The target is a bacterial DUF1684 domain-containing protein.

Target sequence: MDVATLRREKDELFGHSHDSPLTHEQRHAFIGLRYFPEDPAYRFEVALDPEPTQIVEAVETSDGSTSELVRAGRLRFRVGDRDTELLAYEQGHSLFIPFRDRSSGNETYGAGRYVEAEPLGSGRYLLDFNRAYNPYCAYNENWSCPLPPRENWLEVEIRAGEQTFPHDA

Starting minibinder sequence: QDLDAIDKVKKFVEEELKKYKNSEKIEVEVGYDDDDDKIYVKLKASGFHPPVSKRFSADDLEELKEEVKDAISFLYHMPRIR

Modelled complex:
């Protein structure tokens, strides 16, 4: 599914489905999610540098609790001239990557966002930040979600994917 | 605070979870909210993708039961669109 279709289907789900993560009041006022324009500069093919042993990490959640995630390894790529690294976690056949970047608290959710890397085979993955999305806790306080670990707090801006949810729209 | 009401809500949540094959992956907490004495339910879906928890409360038992049904359905049918 391409990014444009994904975004249209997500707006339909959020605004009109009982399976929306939004509250009833939020659905009533919903006029669409906000995104950066799609930018191929934030799409990467990367090799997974695998974790040599299984590490189950207790990751802090937005309500002050913890959730257990299994480390998969590290992904390395370049944003502009900056060498960049993210710790990735196992999520079925895909990788789950909670991250924070220099857009966080400005154009994007202050506690960070998620992106999932899709397998391309032979230990390689598609890491496309145009598919970065808000954790559900960005929408309302009924949700609690994993927060990015400190090592996933990037020193660069990731100007792709979902932007800050407009609570007063 | 009524411990019988807590037990009734716990049993209701467990019965709703049994309607789904994977009910053992959701942890349930039921109690009274210290701030307003409403009954709350917290559902922790730590084995889900992505892992999430949902907490909610309501003014009366029938409203809470409807929220429980909706929340459990949501968690087991979480949209693949992200």
């Amino acid at each position: 599914m391409d990014v444009a279709t994904l975004r249209r289907e997500k707006d339909e789900l959020f605004g009109h489905s009982h399976d929306s993560p939004l509250t009833h009041e939020q659905r009533h006022a919903f006029i669409g999610l906000r995104y950066f324009p799609e930018d191929p500069a934030y799409r990467f093919e990367v090799a997974l540098d695998p974790e040599p042993t299984q590490i189950v990490e207790a990751v802090e959640t937005s309500d002050g609790s913890t959730s257990e995630l299994v480390r998969a390894g590290r992904l390395r790529f370049r944003v502009g001239d900056r060498d960049t690294e993210l710790l990735a976690y196992e999520q079925g056949h895909s990788l789950f990557i909670p991250f924070r970047d220099r857009s966080s608290g400005n154009e994007t959710y202050g506690a960070g966002r998620y992106v999932e890397a899709e397998p391309l085979g032979s230990g390689r993955y598609l890491l496309d930040f145009n598919r970065a999305y808000n954790p559900y806790c960005a929408y309302n306080e009924n949700w609690s979600c994993p927060l990015p670990p400190r090592e996933n707090w990037l020193e660069v801006e990731i100007r792709a994917g979902e932007q800050t949810f407009p609570h007063d729209a | 605070q009524d411990l019988d009401a807590i037990d009734k809500v716990k049993k209701f949540v467990e019965e709703e979870l049994k309607k789904y094959k994977n009910s053992e992956k959701i942890e349930v907490e039921v109690g009274y909210d210290d701030d307003d004495d409403k009954i709350y339910v917290k559902l922790k879906a730590s084995g889900f993708h992505p892992p999430v928890s949902k907490r909610f409360s309501a003014d009366d038992l029938e409203e809470l039961k409807e929220e429980v049904k909706d929340a459990i359905s949501f968690l087991y049918h979480m949209p693949r669109i992200r």

All structures and binding outcomes here are computed predictions, not laboratory measurements.

## Variant 1

For K42M + K44E + R55K, the predicted change in binding is a large decrease. In the starting binder's strands, Lys42 forms a salt bridge with target Asp63, Lys44 hydrogen-bonds to the Thr66 backbone, and Arg55 pairs backbones with Asn142. The variant cannot be placed reliably. Losing positive charge near Asp63 may contribute, but no substitution is tested alone.

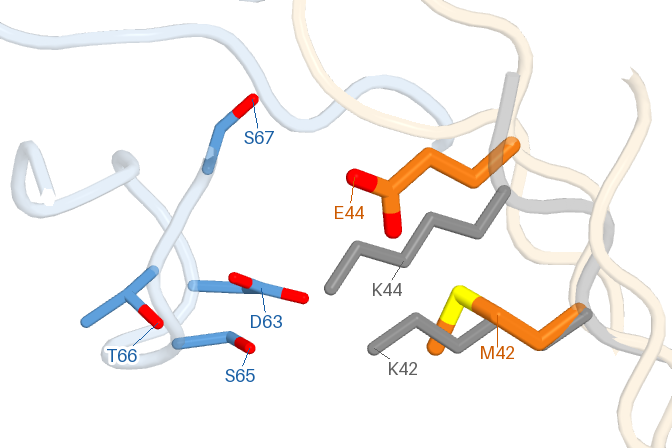
K44E and K42M overlaid on the earlier pose near target Asp63 and Thr66, with old side chains gray, new ones orange and target residues blue. Each close-up shows one of several predicted models, with close polar atoms joined by dashes; some don't hold up in repeat predictions, and the text doesn't count them.

## Variant 2

K42P + P51F + V52Q shifts predicted binding sharply for the worse. Originally, binder loop residue Pro51 rests against target Leu69 and Pro146, and Val52 against Trp143. No dependable pose emerges. Proline may disrupt the strand at 42, while the other substitutions add bulk and polarity at nonpolar contacts.

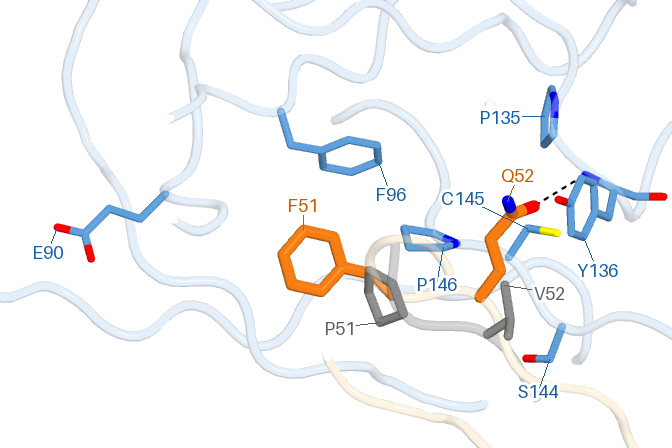
P51F and V52Q near target Phe96, Tyr136 and Pro146.

## Variant 3

After S53T, the binder is predicted to bind far more loosely. Binder Ser53, in the third strand, shares a backbone hydrogen bond with target Ser144. Threonine can make the same bond, so that contact does not explain why the variant's placement becomes uncertain.

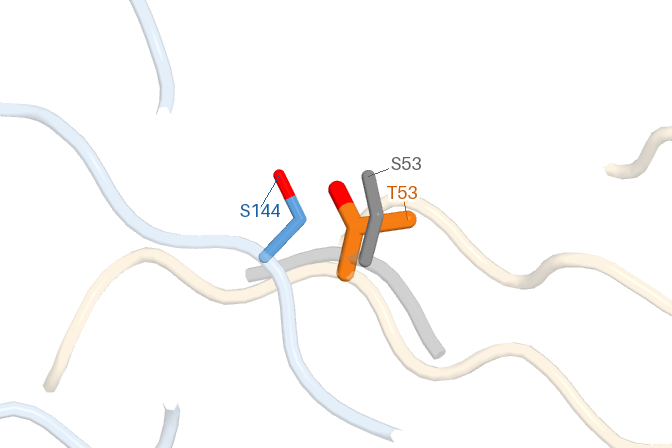
S53T beside target Ser144.

## Variant 4

S53N + K54R + R82Y greatly loosens the binder's modelled grip. Beforehand, binder Lys54 lies against target Asn142 and Trp143, while the terminal Arg82 touches Tyr133 and forms a salt bridge with Glu116. Tyrosine cannot supply that charge, but without a reliable pose the cause stays unresolved.

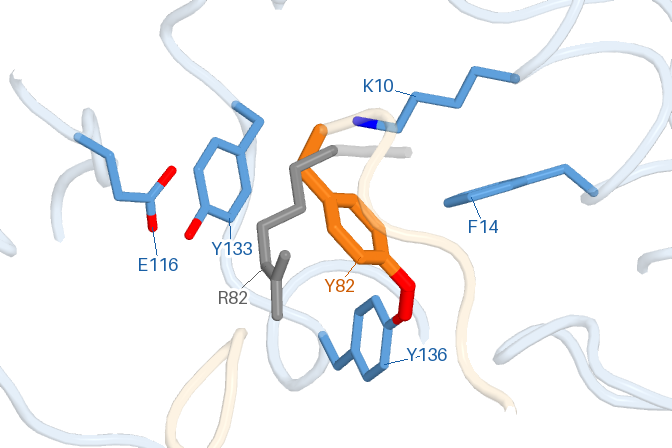
R82Y near target Glu116, Tyr133 and Tyr136.

## Variant 5

With S73H, predicted affinity roughly holds. Ser73, on the binder's second helix, has no stable target contact, whereas histidine hydrogen-bonds to target Asp19. The added bond brings no clear gain, and the starting design remains the running best.

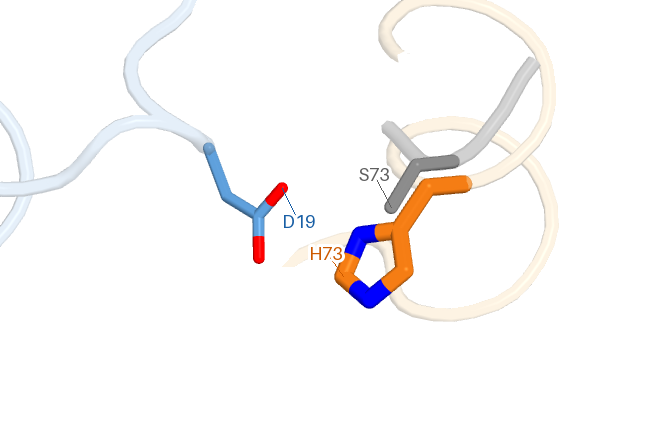
S73H beside target Asp19.

## Variant 6

Against the running best, F74L wins on predicted affinity. On the same binder helix, Phe74 touches target Asp19, Ser20, Pro21, Tyr136 and Trp143. Leucine keeps only Asp19 and Trp143, and binder Ser73 gains a hydrogen bond to Asp19. The smaller hydrophobic side chain may let the helix settle better against this target loop. F74L is carried forward.

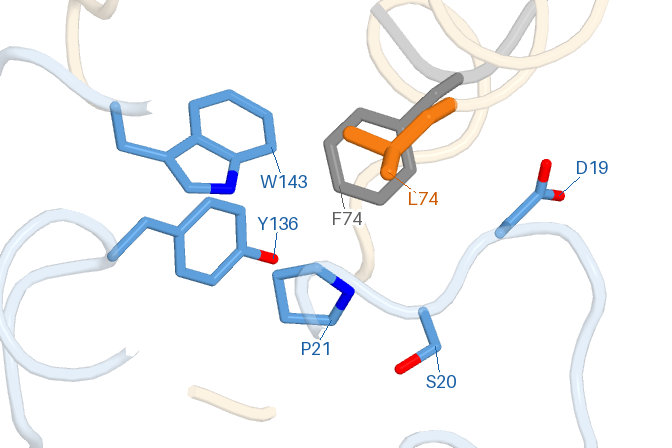
F74L among target Asp19, Pro21, Tyr136 and Trp143.

## Variant 7

For S46D + K54L + S73H, the computed change in binding is an increase. Binder loop position 46, previously without a steady partner, now touches and hydrogen-bonds to target Ser67. Leu54 keeps lysine's contacts with target Asn142 and Trp143, and its hydrophobic side chain plausibly suits the tryptophan ring. His73 maintains the bond to target Asp19. The gain belongs to the combination, which becomes the running best.

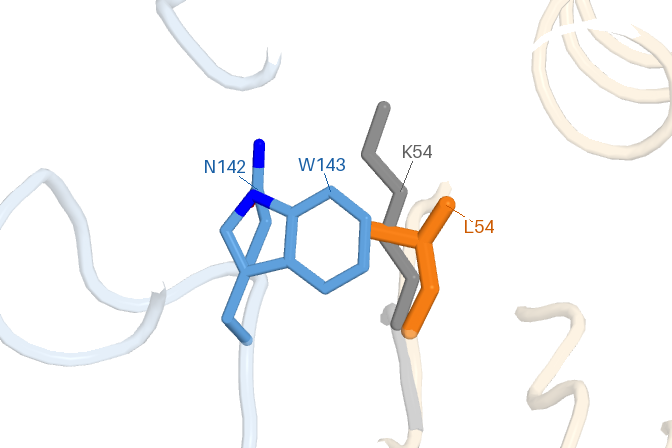
K54L against target Asn142 and Trp143.

## Variant 8

I39V + S53T + E63L moves predicted binding strongly in the unfavorable direction. Binder positions 39 and 63 have no lasting target contact before or after, and Thr53 keeps the backbone bond to target Ser144. Elsewhere, binder Phe56, His73 and Leu74 gain contacts, but the Lys42 salt bridge disappears, Leu54 leaves target Asn142 and Leu75 leaves Trp143. This suggests a shifted fit.

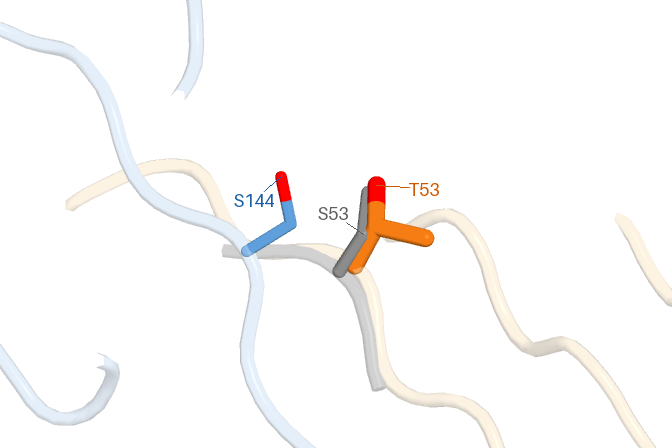
S53T next to target Ser144.

## Variant 9

After H73K, the binder is expected to bind more loosely. Binder His73 hydrogen-bonds to target Asp19, while lysine finds no steady partner despite its complementary charge. Binder Asp70 also loses its hydrogen bond and packing with target His18. A long, flexible side chain may anchor this helix less well.

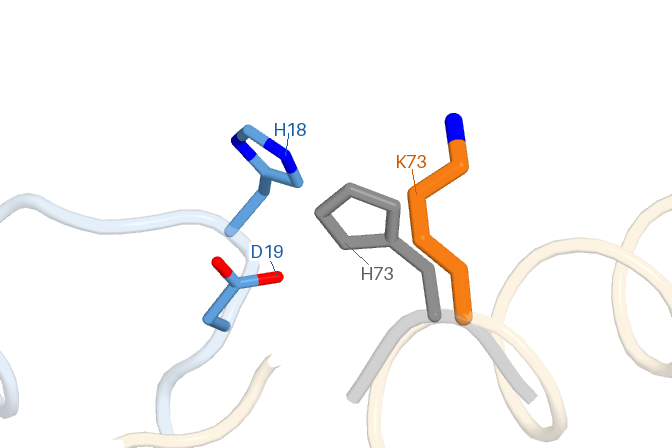
H73K near target His18 and Asp19.

## Variant 10

L75F loosens the binder's predicted hold. Both side chains at this helix position touch target Trp143, but with phenylalanine, binder Asp70 leaves target His18 and binder Ile81 leaves Leu13. The larger ring may displace the helix.

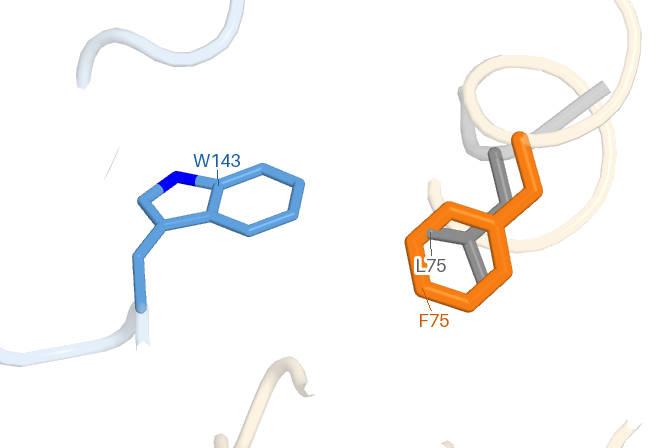
L75F against target Trp143.

## Variant 11

As a result of K44H + P50W + S53L, predicted affinity falls steeply. In the running best, binder Lys44 bonds to target Thr66, Pro50 nestles against Phe96 and Tyr114, and Ser53 pairs with Ser144. The variant has no trustworthy pose. Tryptophan and leucine may crowd these sites, though their effects are not separated.

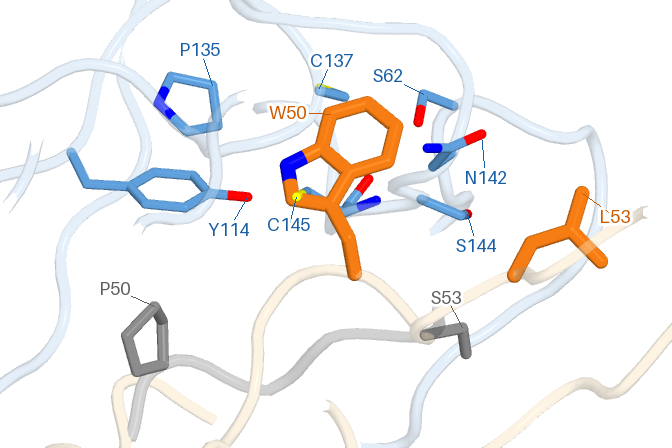
P50W and S53L overlaid on the earlier pose near target Tyr114, Pro135 and Ser144.

## Variant 12

Against the running best, S53T alone loses heavily on predicted affinity. The backbone bond to target Ser144 survives. On the binder's helix, His73 gains packing with target Asp19, but His77 loses it and Asp70 loses its hydrogen bond to His18. Threonine's extra methyl group may shift the fit in this sequence context.

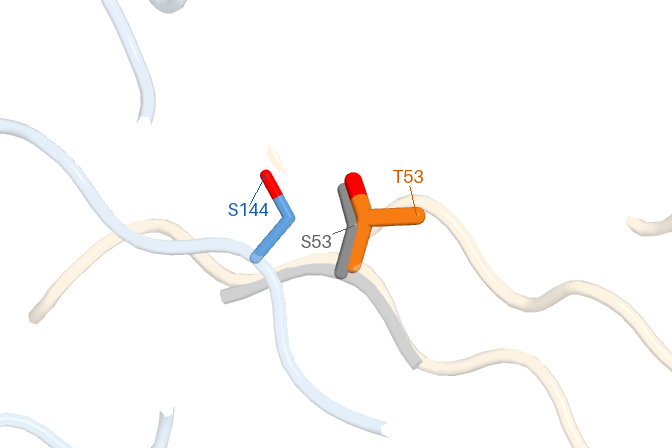
S53T alongside target Ser144.

## Variant 13

For K44F + S53G + I81A, the expected change in binding is a large decrease. Binder Phe44 trades the hydrogen bond to target Thr66 for packing on Ser67 and Pro146, and Gly53 still pairs with Ser144. Near the binder's end, Ala81 swaps isoleucine's packing on target Lys10 and Leu13 for Tyr133 and Tyr136, plus a backbone bond to Lys10. Binder Arg82 gains a salt bridge with target Glu118, but Asp46 and Asp70 lose their hydrogen bonds. The new contacts apparently fail to compensate.

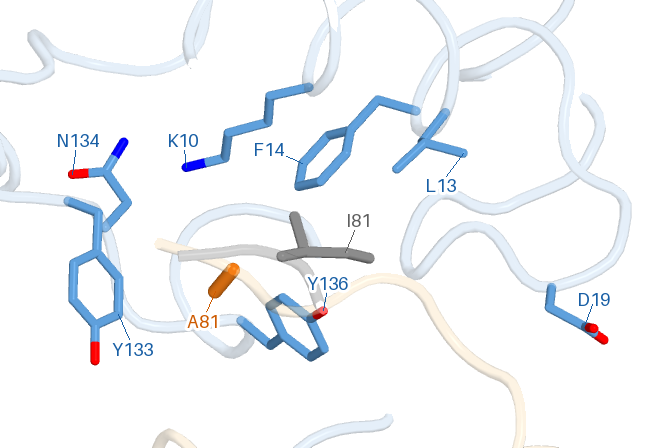
I81A near target Lys10, Leu13, Tyr133 and Tyr136.

## Variant 14

H49F + S53T + M78P shifts modelled binding unfavorably. In the binder's loop, Phe49 adds target Leu69 and Phe96 to histidine's contact with Gln91, and Thr53 retains its backbone bond. Pro78 gives up methionine's contact with target Tyr136 and may distort the helix. Binder Pro79 and Ile81 gain packing, but Lys42 and Lys44 lose their polar bonds and Pro50 leaves target Tyr114.

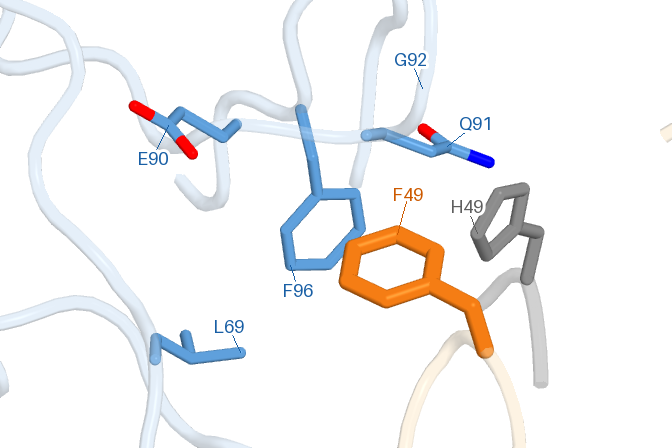
H49F near target Leu69, Gln91 and Phe96.

## Variant 15

After S53T + F56I + H77N, the binder is predicted to bind more tightly. Binder Thr53 still pairs with target Ser144, strand position 56 has no steady target contact either way, and Asn77 touches target Asp19 as histidine did. The Lys42 salt bridge is lost. These contacts do not explain the gain. Since S53T alone fares badly, its effect seems to depend on one or both accompanying substitutions. All three are carried forward.

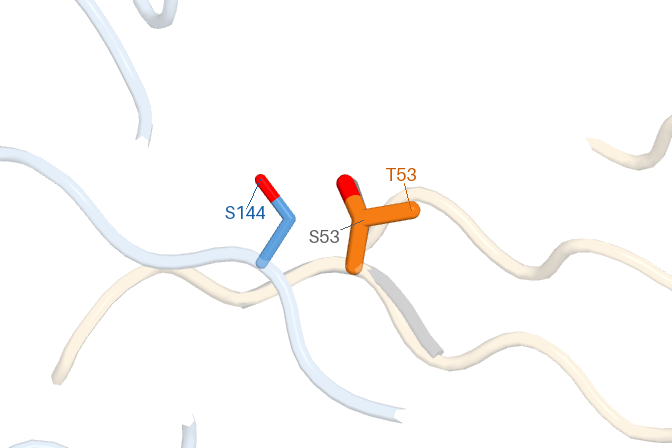
S53T by target Ser144.

## Variant 16

G47L + V52A + R55N greatly weakens the predicted grip. Binder loop position 47 remains without a stable contact, Ala52 still touches target Trp143, and Asn55 keeps the backbone bond to Asn142. Binder Met78 even gains contact with Trp143. The contacts leave the loss unexplained, although replacing glycine could strain the loop and alanine offers less hydrophobic surface.

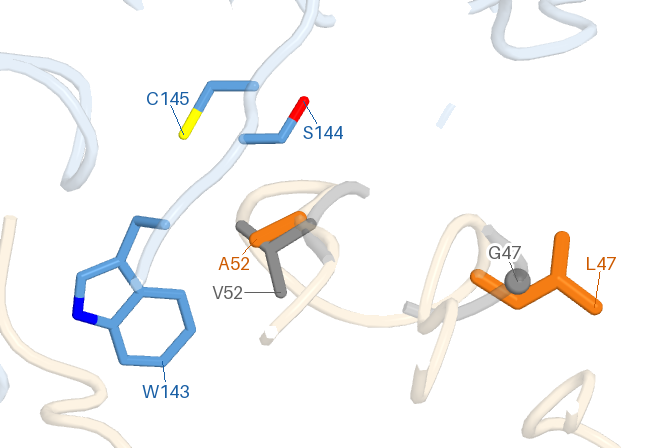
V52A and G47L near target Trp143, Ser144 and Cys145.

## Variant 17

As a result of N77K, predicted affinity decreases. Both side chains at this binder helix position lie against target Asp19, and lysine forms no salt bridge with it. The contacts give no clear reason for the decline, and Asn77 stays.

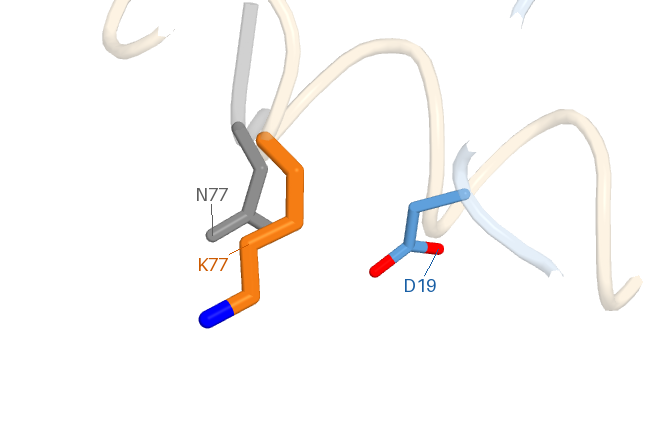
N77K beside target Asp19.

## Overall best design

Variant 15 is the overall best, carrying S46D + S53T + K54L + F56I + S73H + F74L + H77N. It has a confident modelled interface and is predicted to bind far better than the starting design.

Final sequence: QDLDAIDKVKKFVEEELKKYKNSEKIEVEVGYDDDDDKIYVKLKADGFHPPVTLRISADDLEELKEEVKDAIHLLYNMPRIR

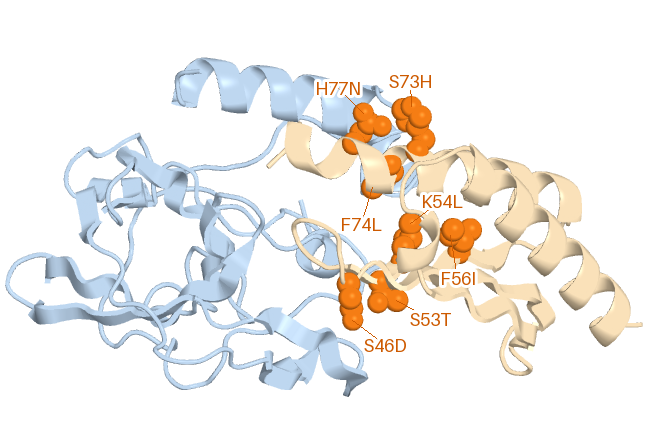
The final complex, with the target pale blue, the binder pale orange and side chains that differ from the start as orange spheres.

## What the target wants

The predictions favor a binder strand that pairs with target Ser144 and Asn142 through the backbones of positions 53 and 55. Position 53 is sensitive: serine serves, and threonine comes out ahead only alongside F56I + H77N. Around target Trp143, the best design places aliphatic Val52, Leu54, Leu74 and Leu75. Leucine beats phenylalanine at both 74 and 75.

Target His18 and Asp19 are met by polar helix residues: Asp70, His73, Asn77 and the salt-bridging Arg80. Charge alone is not enough, since lysine at 73 or 77 lowers predicted affinity.

The best design also keeps hydrogen bonds from Lys44 and Asp46 to target Thr66 and Ser67, and compact Pro50 and Pro51 against the hydrophobic patch around target Leu69 and Phe96. Binder Met78 and Ile81 cover target Tyr136 and Leu13, and Arg82 pairs with Glu116. Support for these is weaker, because they change only in combinations. The Lys42 salt bridge appears dispensable.

Overall, the predictions argue against bulky replacements at close contacts, and against additions that cost the existing hydrogen bonds to target His18, Thr66 or Ser67.